The binder covers a largely helical surface of a DUF4186 domain-containing protein from Methanococcus maripaludis. Both ends of the target chain contribute to this patch, which mixes aliphatic and aromatic side chains with polar groups and exposed backbone. The binder is a nanobody (VHH).

Target sequence: MDISDYKKYKEIYKKLMKSEFRAKFQLNNQDKEYIKNKGINKIQNHAFEFLNTRIKPGFIKNDGKQTPMKGHPVFIAQHATATCCRGCIQKWHKFPKNKELTDEEVEYLVGLVMFWINIQMMD

Starting nanobody: EVQLVESGGGLVQPGRSLTLSCAASGFIASSNVMGWYRQAPGKQRELVAAIIVFSASYADSVKGRFTISRDNAKNSIYLQMNSLRPEDTALYYCAADNPKRGKEYWGQGTQVTVSS

Predicted starting complex, target first:
Amino acid sequence: MDISDYKKYKEIYKKLMKSEFRAKFQLNNQDKEYIKNKGINKIQNHAFEFLNTRIKPGFIKNDGKQTPMKGHPVFIAQHATATCCRGCIQKWHKFPKNKELTDEEVEYLVGLVMFWINIQMMD
Amino acid sequence: EVQLVESGGGLVQPGRSLTLSCAASGFIASSNVMGWYRQAPGKQRELVAAIIVFSASYADSVKGRFTISRDNAKNSIYLQMNSLRPEDTALYYCAADNPKRGKEYWGQGTQVTVSS
């Protein structure tokens, strides 16, 4: 993670934590054990897979429902960081909906998801 | 009472190495993003290196030369500085940051001077 990205993620994290809805999400002990057992690199690969398949497309039928509320630590992180749907991404991260995300935009969103996970794993 | 105490600064010749240490007390260092900042005269303070649970990050100007590390048993972090250059001359600060709780803690700084 580059130093400039750390500063950006910290700033948006502070804004997200002002939202009562976003601030409620947290990883439980089972989620943390899953991450430890799989390893952080595999979790990051899962995050890329989920965003590339469920979020990146320019047209998404039933936007707002493509990220489960549970079942994987990345899904929880996506809801906490407003990376769970294109409407949320447009509102919070200013990437327009109805346009395919660029690879750079996906990398940014995955980086933010992984930053949030890192903060949760601190305790 | 929260404290961060840096040590290991000094005057060294270009191309040599130094190790900075930062001991934390009053809080658990591994429950924070820990980092090293530096400030040269007339410049703004810049983040040099940071460490969190799974990763370390470095400014481009120090990549490959500096290494941040953590020793949880000693509640401390370190900065190994190799191949030092005159432009690394600065006051180096240890900092702790918990974005979840909005608290930042800072040390007093330790001076590093790289000169012939």
């Amino acid at each position: 993670m580059d130093i400039s990205d750390y500063k950006k993620y910290k700033e948006i994290y502070k804004k997200l934590m002002k939202s009562e809805f976003r601030a409620k999400f947290q990883l439980n002990n089972q989620d943390k054990e899953y991450i430890k057992n799989k390893g952080i690199n595999k979790i990051q690969n899962h995050a890329f897979e989920f965003l590339n398949t469920r979020i990146k497309p320019g047209f998404i039928k039933n936007d707002g429902k493509q990220t489960p509320m549970k079942g994987h630590p990345v899904f929880i992180a996506q809801h906490a960081t407003a990376t769970c749907c294109r409407g949320c991404i447009q509102k919070w991260h200013k990437f327009p909906k109805n346009k395919e995300l660029t690879d750079e935009e996906v990398e940014y969103l995955v980086g933010l998801v992984m930053f949030w996970i890192n903060i949760q794993m601190m305790d | 009472e929260v404290q961060l105490v840096e040590s290991g600064g000094g005057l060294v010749q270009p191309g040599r190495s130094l190790t900075l240490s930062c001991a934390a007390s009053g809080f658990i260092a591994s429950s924070n993003v820990m980092g090293w900042y530096r400030q040269a005269p007339g410049k703004q303070r810049e983040l040099v290196a940071a460490i969190i649970v799974f990763s370390a990050s470095y400014a481009d100007s120090v990549k490959g030369r500096f290494t941040i590390s953590r020793d949880n048993a000693k509640n401390s972090i370190y900065l190994q500085m190799n191949s030092l250059r005159p432009e690394d001359t600065a006051l180096y600060y240890c900092a702790a940051d918990n974005p979840k709780r909005g608290k930042e803690y800072w040390g007093q700084g330790t001076q590093v001077t790289v000169s012939s």

All structures and binding outcomes here come from computation, not measurement. Residues are numbered sequentially along each chain, not by an antibody scheme. Each variant is made from and compared with the template, the best design up to that point.

## Variant 1: F54Q and D97R

Combining F54Q in CDR2 with D97R in CDR3 is predicted to be severely damaging. In the template, F54 lies against target I35, I40, N118 and M121, while binder D97 forms a salt bridge with target K10. The variant cannot be placed reliably. Losing the ring and putting a positive charge near a lysine are both plausible causes. The starting design remains the template.

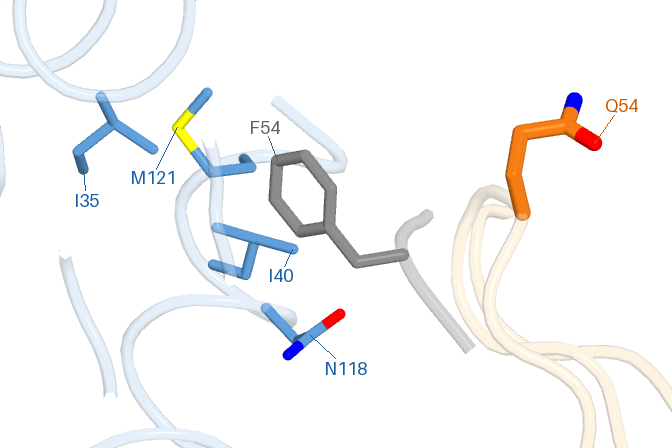
F54Q laid onto the earlier pose, with the old side chain gray, the new one orange, and target I35, I40, N118 and M121 blue. In every panel, a dashed line is a polar contact in that particular model; only those that persist from model to model count as bonds in the text.

## Variant 2: N32D

The CDR1 replacement N32D greatly underperforms in silico and is dropped. The asparagine only grazes target M122, yet with aspartate no dependable binding mode emerges. So slight a contact does not explain the result, although the similar size of the two side chains suggests a problem with charge or hydrogen bonding.

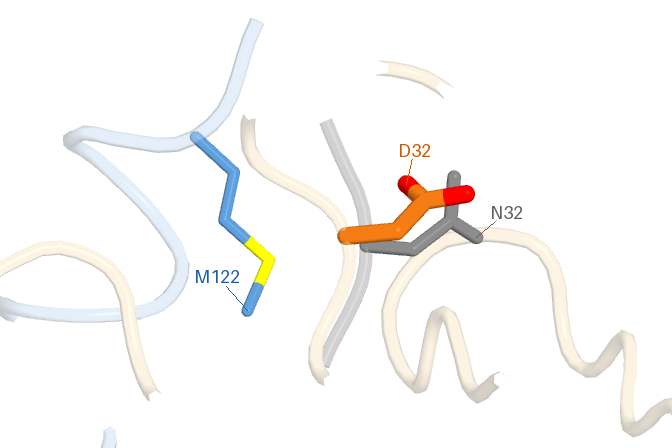
N32D beside target M122.

## Variant 3: S55Y and P99S

Together, S55Y and P99S are computed to be highly unfavorable, and neither is kept. In CDR2, S55 has only marginal contact with target M1 and N118, whereas P99 in CDR3 rests on target Y13 and I119. The variant's placement is uncertain. Serine may sacrifice proline's rigidity and nonpolar surface, or tyrosine may crowd CDR2.

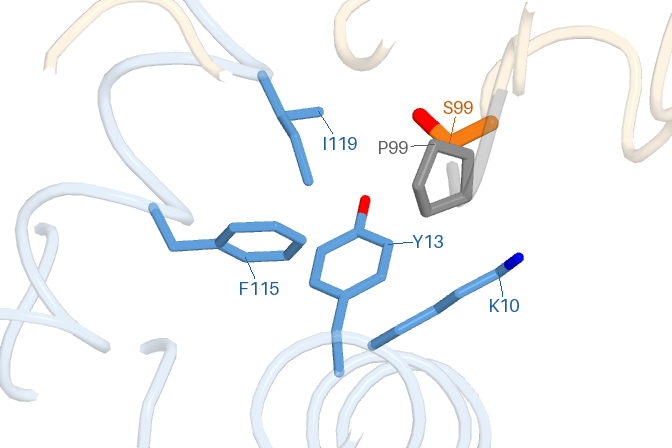
P99S with target K10, Y13, F115 and I119.

## Variant 4: S31F and A50V

The variant carrying S31F and A50V underperforms in silico and is set aside. CDR1 position 31 skims target M122 with either side chain. In CDR2, position 50 goes from brushing target I3 to packing against target Y6, but binder F54 loses target I35. The added bulk may improve one contact at the expense of another.

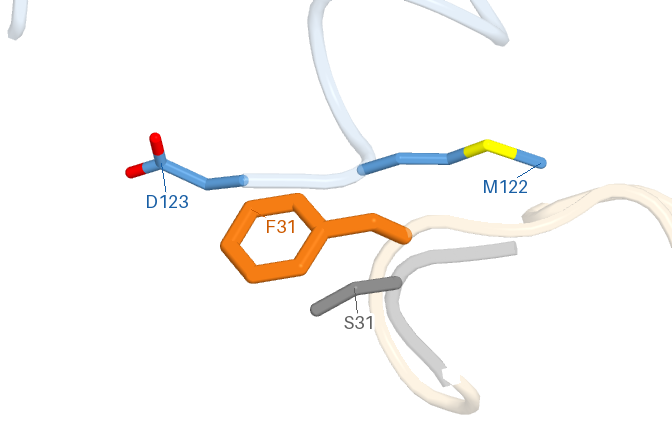
S31F near target M122 and D123.

## Variant 5: Y58L and A59Y

Changing adjacent CDR2 residues with Y58L and A59Y is predicted to be very damaging, so the template stands. Binder Y58 lightly touches target M1, D2 and I3, and binder A59 just reaches that same isoleucine. No convincing complex is obtained for the variant. These faint contacts leave the size of the loss unexplained.

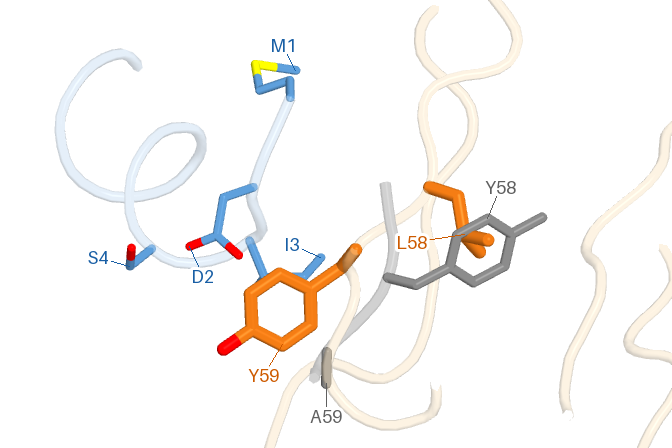
Y58L and A59Y laid onto the earlier pose, beside target M1, D2, I3 and S4.

## Variant 6: F54Y and A56T

With F54Y and A56T in CDR2, the nanobody outperforms the template in silico, and both are carried forward. Y54 retains packing with target I40, N118 and M121 and the backbone hydrogen bond to N118, though it loses I35. Binder T56 makes a backbone-to-backbone hydrogen bond with target M1, which alanine scarcely reached.

Elsewhere, binder S30 gains a main-chain bond with target D123, and binder S57 loses target I3. Tyrosine preserves the ring while adding a hydroxyl that may suit a partly exposed site, but this variant alone cannot separate the two replacements.

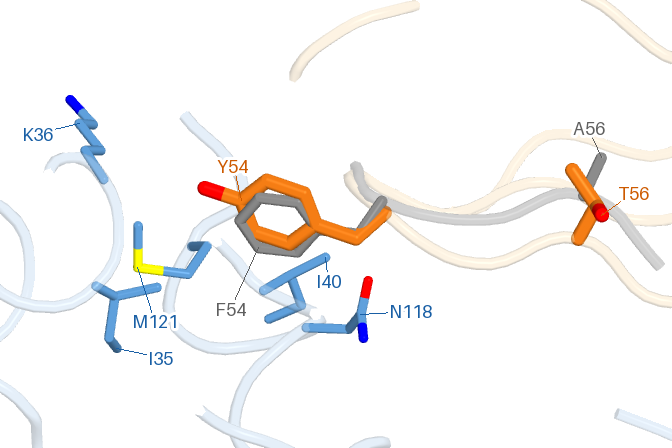
F54Y and A56T, with target I35, K36, I40, N118 and M121.

## Variant 7: S57A

On its own, S57A is computed to be favorable and joins the template. Serine at this CDR2 position packs against target M1; alanine keeps that contact and adds target Y6. Neighboring binder Y58 gains main-chain hydrogen bonds with target M1 and I3, although binder E104 loses its salt bridge to target K10. Removing the hydroxyl probably lets CDR2 settle more closely along the target's N-terminus.

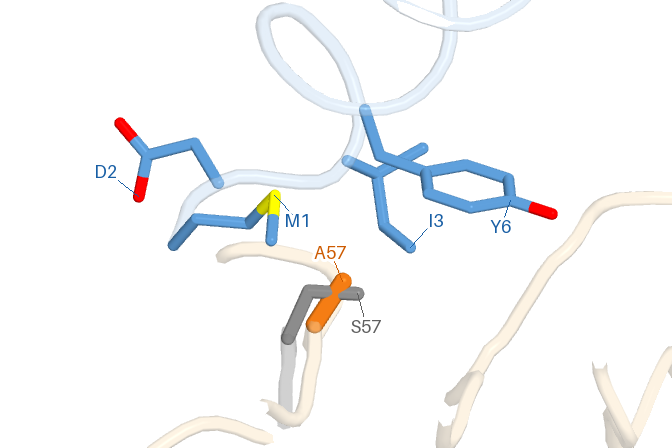
S57A among target M1, D2, I3 and Y6.

## Variant 8: S31P

In CDR1, S31P underperforms by a wide margin in silico and is discarded. Proline sits more firmly against target M122 than serine does. However, binder S30 loses its hydrogen bonds to target D123, and binder Y58 loses its backbone bond to target M1. Proline restricts the backbone and lacks an amide hydrogen, so it may hold the loop in a shape unsuited to those bonds.

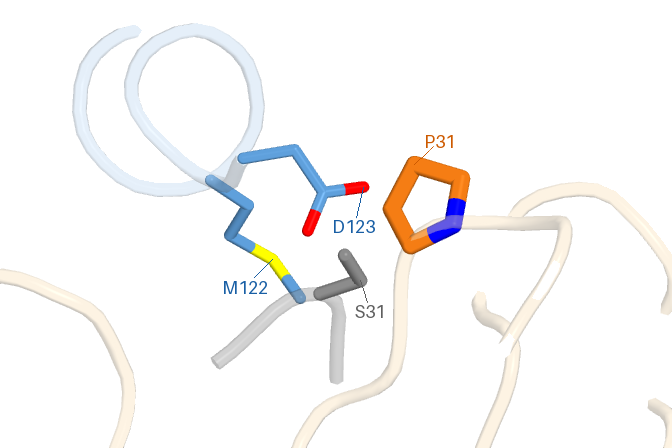
S31P next to target M122 and D123.

## Variant 9: N32F and V33I

The CDR1 pair N32F and V33I is predicted to be advantageous, giving a new template. Position 32 still only grazes target M122. Binder I33 keeps valine's contact with target Y6 and also reaches target I119, while binder S55 loses a backbone hydrogen bond to target N118. Isoleucine's extra carbon may fill a nonpolar gap between the helices, but a contribution from F32 cannot be excluded.

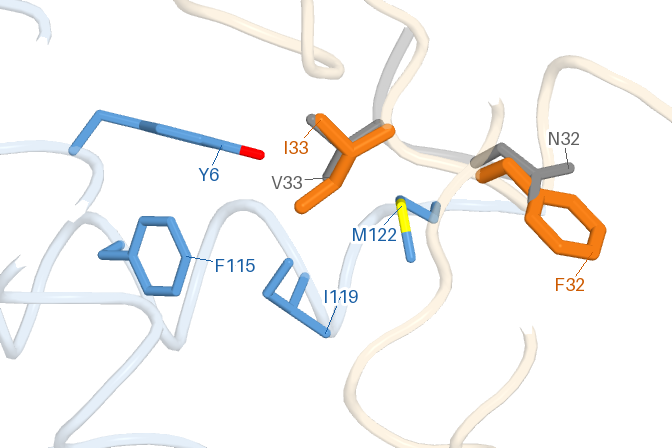
V33I and N32F with target Y6, F115, I119 and M122.

## Variant 10: Y54N

Y54N is computed to be strongly unfavorable, and tyrosine stays. Its ring spans target I35, I40, N118 and M121 in the current template, whereas asparagine holds no consistent contact. Nearby, binder I52 trades target F115 for I119, binder I33 loses target I119, and binder S30 loses its backbone bond to target D123. A short polar side chain seems unable to cover this broad, mostly hydrophobic patch.

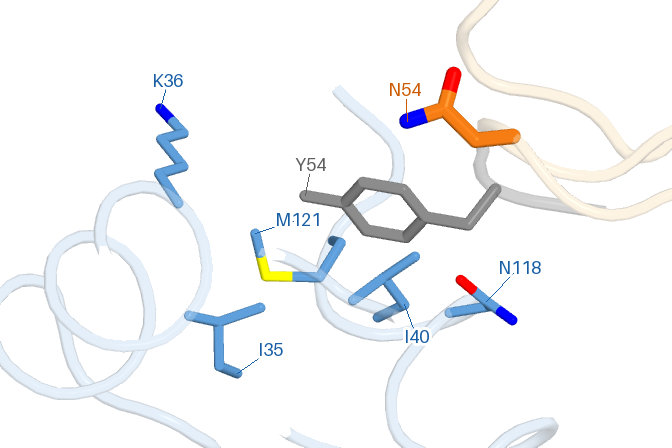
Y54N facing target I35, K36, I40, N118 and M121.

## Variant 11: F32N and V53L

Pairing the reversion F32N with V53L in CDR2 underperforms in silico; neither is adopted. Position 32 stays at the fringe of target M122. Leucine packs against target M121 and M122 as valine does, but lacks its backbone hydrogen bond to target N118. Binder I52 exchanges target M122 for Y6, binder I33 loses target I119, and the backbone bond from binder S30 to target D123 disappears. Either replacement could be unsettling the loops.

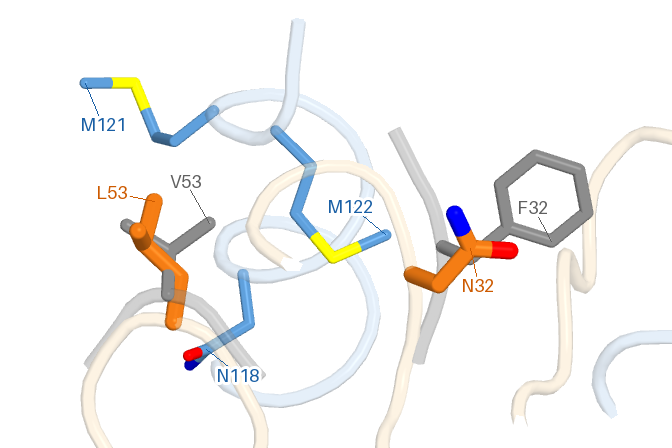
V53L and F32N near target N118, M121 and M122.

## Variant 12: K100S

The CDR3 replacement K100S is predicted to be tolerated, with essentially no change, and the template keeps lysine. Packing between the lysine and target Y13 gives way to a hydrogen bond from serine to the same tyrosine. The interactions appear roughly interchangeable, suggesting that a positive charge is not needed here.

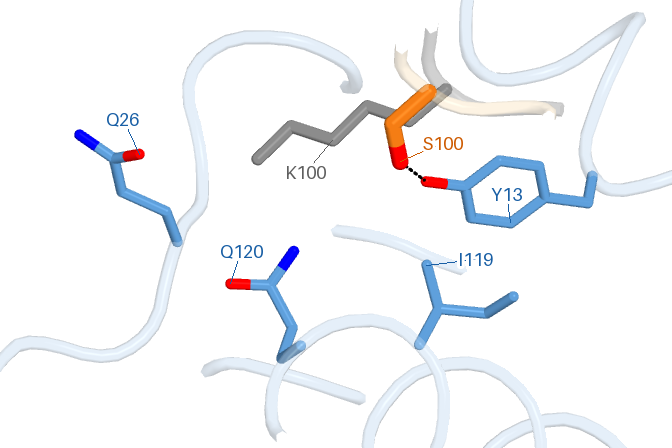
K100S with target Y13, Q26, I119 and Q120.

## Variant 13: I52N and Y58W

I52N with Y58W, both in CDR2, is computed to be unfavorable and is not retained. Isoleucine contacts target F115, N118 and M122; asparagine gives up F115. Tryptophan preserves the main-chain bonds from position 58 to target M1 and I3.

Binder N98 gains target M122, but binder S30, I33 and K63 lose, respectively, the backbone bond to target D123, packing with target I119 and the salt bridge to target D2. Reduced hydrophobic contact at position 52 is a plausible cause, though it is not isolated.

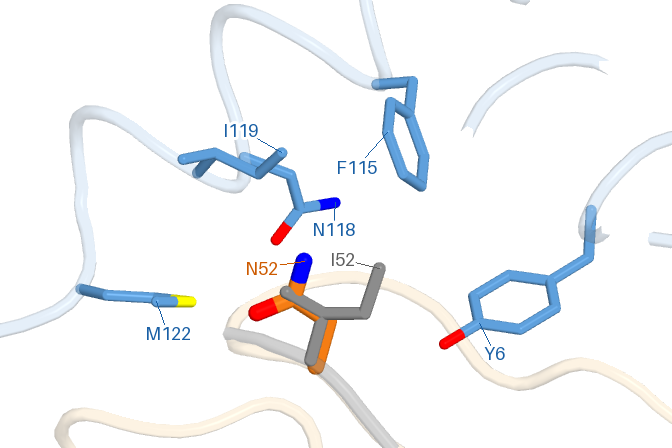
I52N amid target Y6, F115, N118, I119 and M122.

## Variant 14: S30N and S55R

Introducing S30N and S55R is predicted to be damaging, leaving the template unchanged. Arginine extends from a previously peripheral position to pack against target I40 and hydrogen-bond to target Q44. Asparagine, however, surrenders serine's bonds and packing with target D123 and merely brushes M122. Binder I52 moves from target F115 to I119, which binder I33 loses, and binder V53 loses its backbone bond to target N118. The new contacts apparently do not make up for these losses.

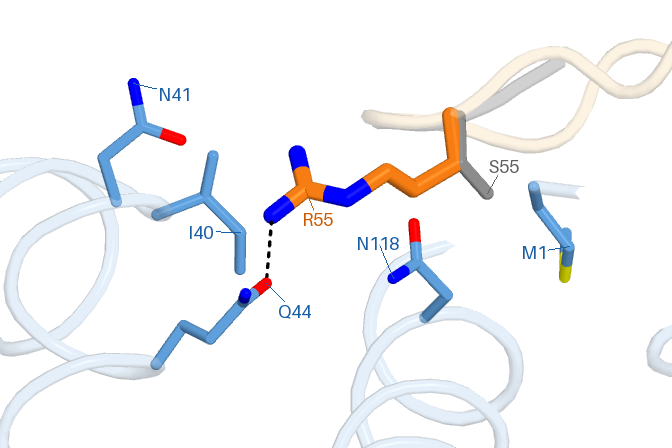
S55R with target M1, I40, N41, Q44 and N118.

## Variant 15: Y54W

The Y54W variant underperforms in silico and goes no further. Tryptophan still covers target I35, I40 and M121 and keeps the backbone hydrogen bond to target N118. It no longer packs against that asparagine, however, and binder V53 loses its own backbone bond to it. The larger ring may fit less snugly, suggesting that shape matters here as well as aromatic character.

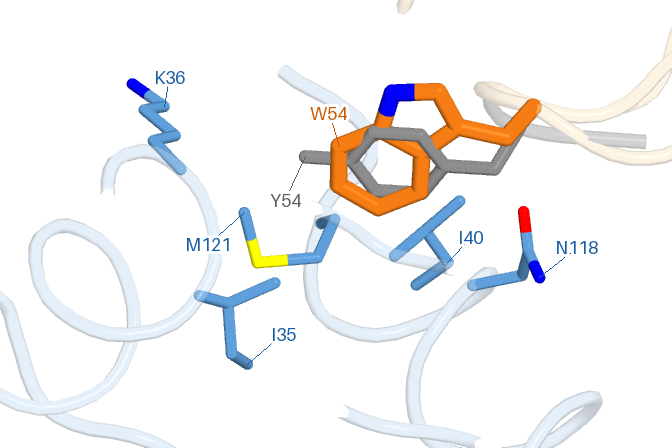
Y54W against target I35, K36, I40, N118 and M121.

## Variant 16: F32L and A57G

F32L combined with A57G is computed to be very unfavorable and is rejected. Position 32 remains barely in reach of target M122. Glycine loses alanine's packing with target M1 and Y6, only skimming M1 and I3. Binder E104 regains its salt bridge to target K10, but binder S30 and V53 lose backbone bonds to the target, and binder I33 loses target I119. The missing methyl and added flexibility could loosen CDR2, although leucine may also contribute.

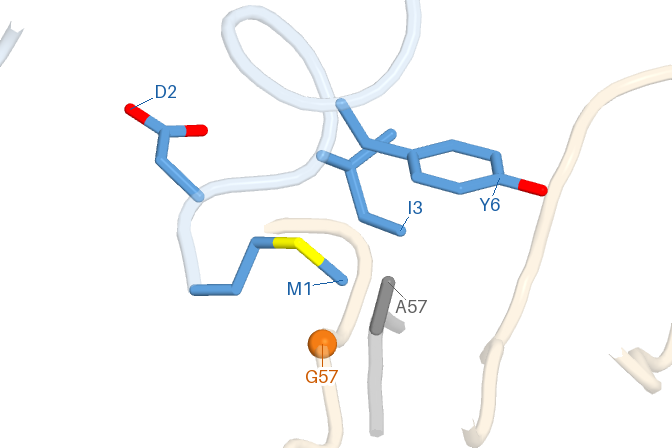
A57G beside target M1, D2, I3 and Y6.

## Variant 17: D97P and P99N

In CDR3, D97P and P99N together are predicted to be severely damaging, and the template is kept. Position 97 swaps its salt bridge with target K10 for packing against target F115, while position 99 retains only faint contact with target Y13 and I119. The whole binder shifts. Its F27, I33 and Y37 find new partners in target M122, N118 and K10, but its I52 leaves target N118 and M122, and its S30 loses the backbone bond to target D123. Relocating a proline probably reshapes the loop.

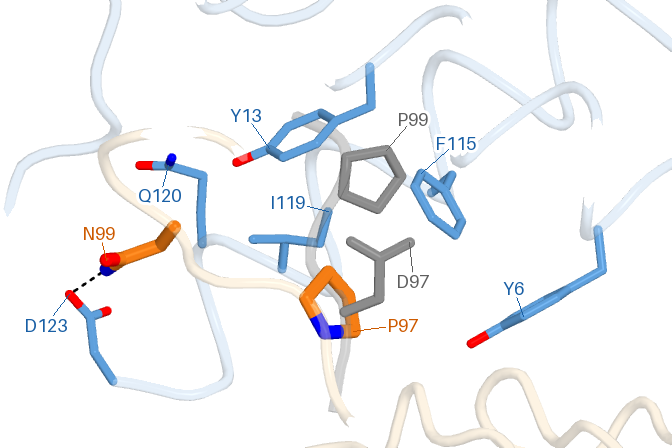
P99N and D97P, with the old binder laid onto the new pose, near target Y6, Y13, F115, I119, Q120 and D123.

## Variant 18: T56A

The reversion T56A is computed to be about neutral, so threonine remains. Either residue makes the main-chain hydrogen bond with target M1, an interaction that needs no side-chain hydroxyl. This suggests that F54Y supplies most of the gain in variant 6, although the reversion is made in a later template.

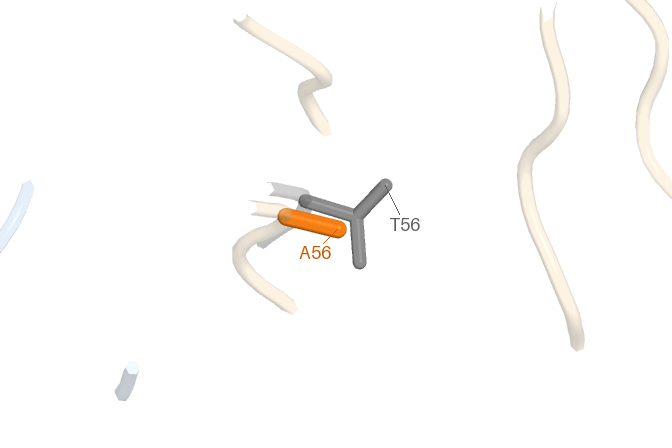
T56A, with no target residue close enough to be drawn.

## The resulting design

The best design overall is variant 9, which carries N32F, V33I, F54Y, A56T and S57A. It greatly outperforms the starting nanobody in silico, and its interface is predicted with confidence.

Final sequence: EVQLVESGGGLVQPGRSLTLSCAASGFIASSFIMGWYRQAPGKQRELVAAIIVYSTAYADSVKGRFTISRDNAKNSIYLQMNSLRPEDTALYYCAADNPKRGKEYWGQGTQVTVSS

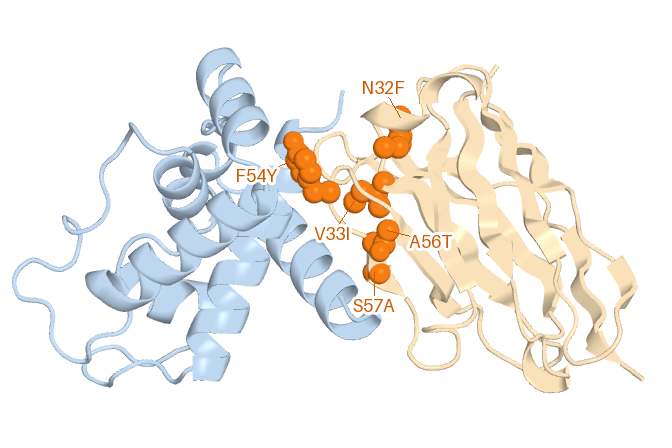
The whole final complex, with the target pale blue, the binder pale orange and side chains that differ from the start as orange spheres.

## What the target wants from a binder

The predictions favor an interface centered on CDR2. Binder position 54 suits a single aromatic ring, apparently best as tyrosine, over target I35, I40, N118 and M121. Position 57 suits alanine against target M1 and Y6. In the best model, aliphatic binder residues I33, L47, I52 and V53 cover target I3, Y6, F115, I119, M121 and M122, while binder P99 rests on target Y13 and I119. Their individual contributions are not isolated.

Around this core, the favored design makes backbone hydrogen bonds from binder S30 to target D123, binder V53 and Y54 to target N118, and binder T56 and Y58 to the target's N-terminus. It also keeps salt bridges from binder D97 to target K10 and binder K63 to target D2. Binder positions 56 and 100 offer some freedom, accepting alanine and serine respectively.

The predictions disfavor asparagine or tryptophan at binder position 54, proline at 31 and aspartate at 32. Paired replacements also advise caution about glycine at 57, a polar residue at 52, and removing D97 or P99. An added contact is generally not expected to strengthen binding if it costs both core packing and the surrounding backbone bonds.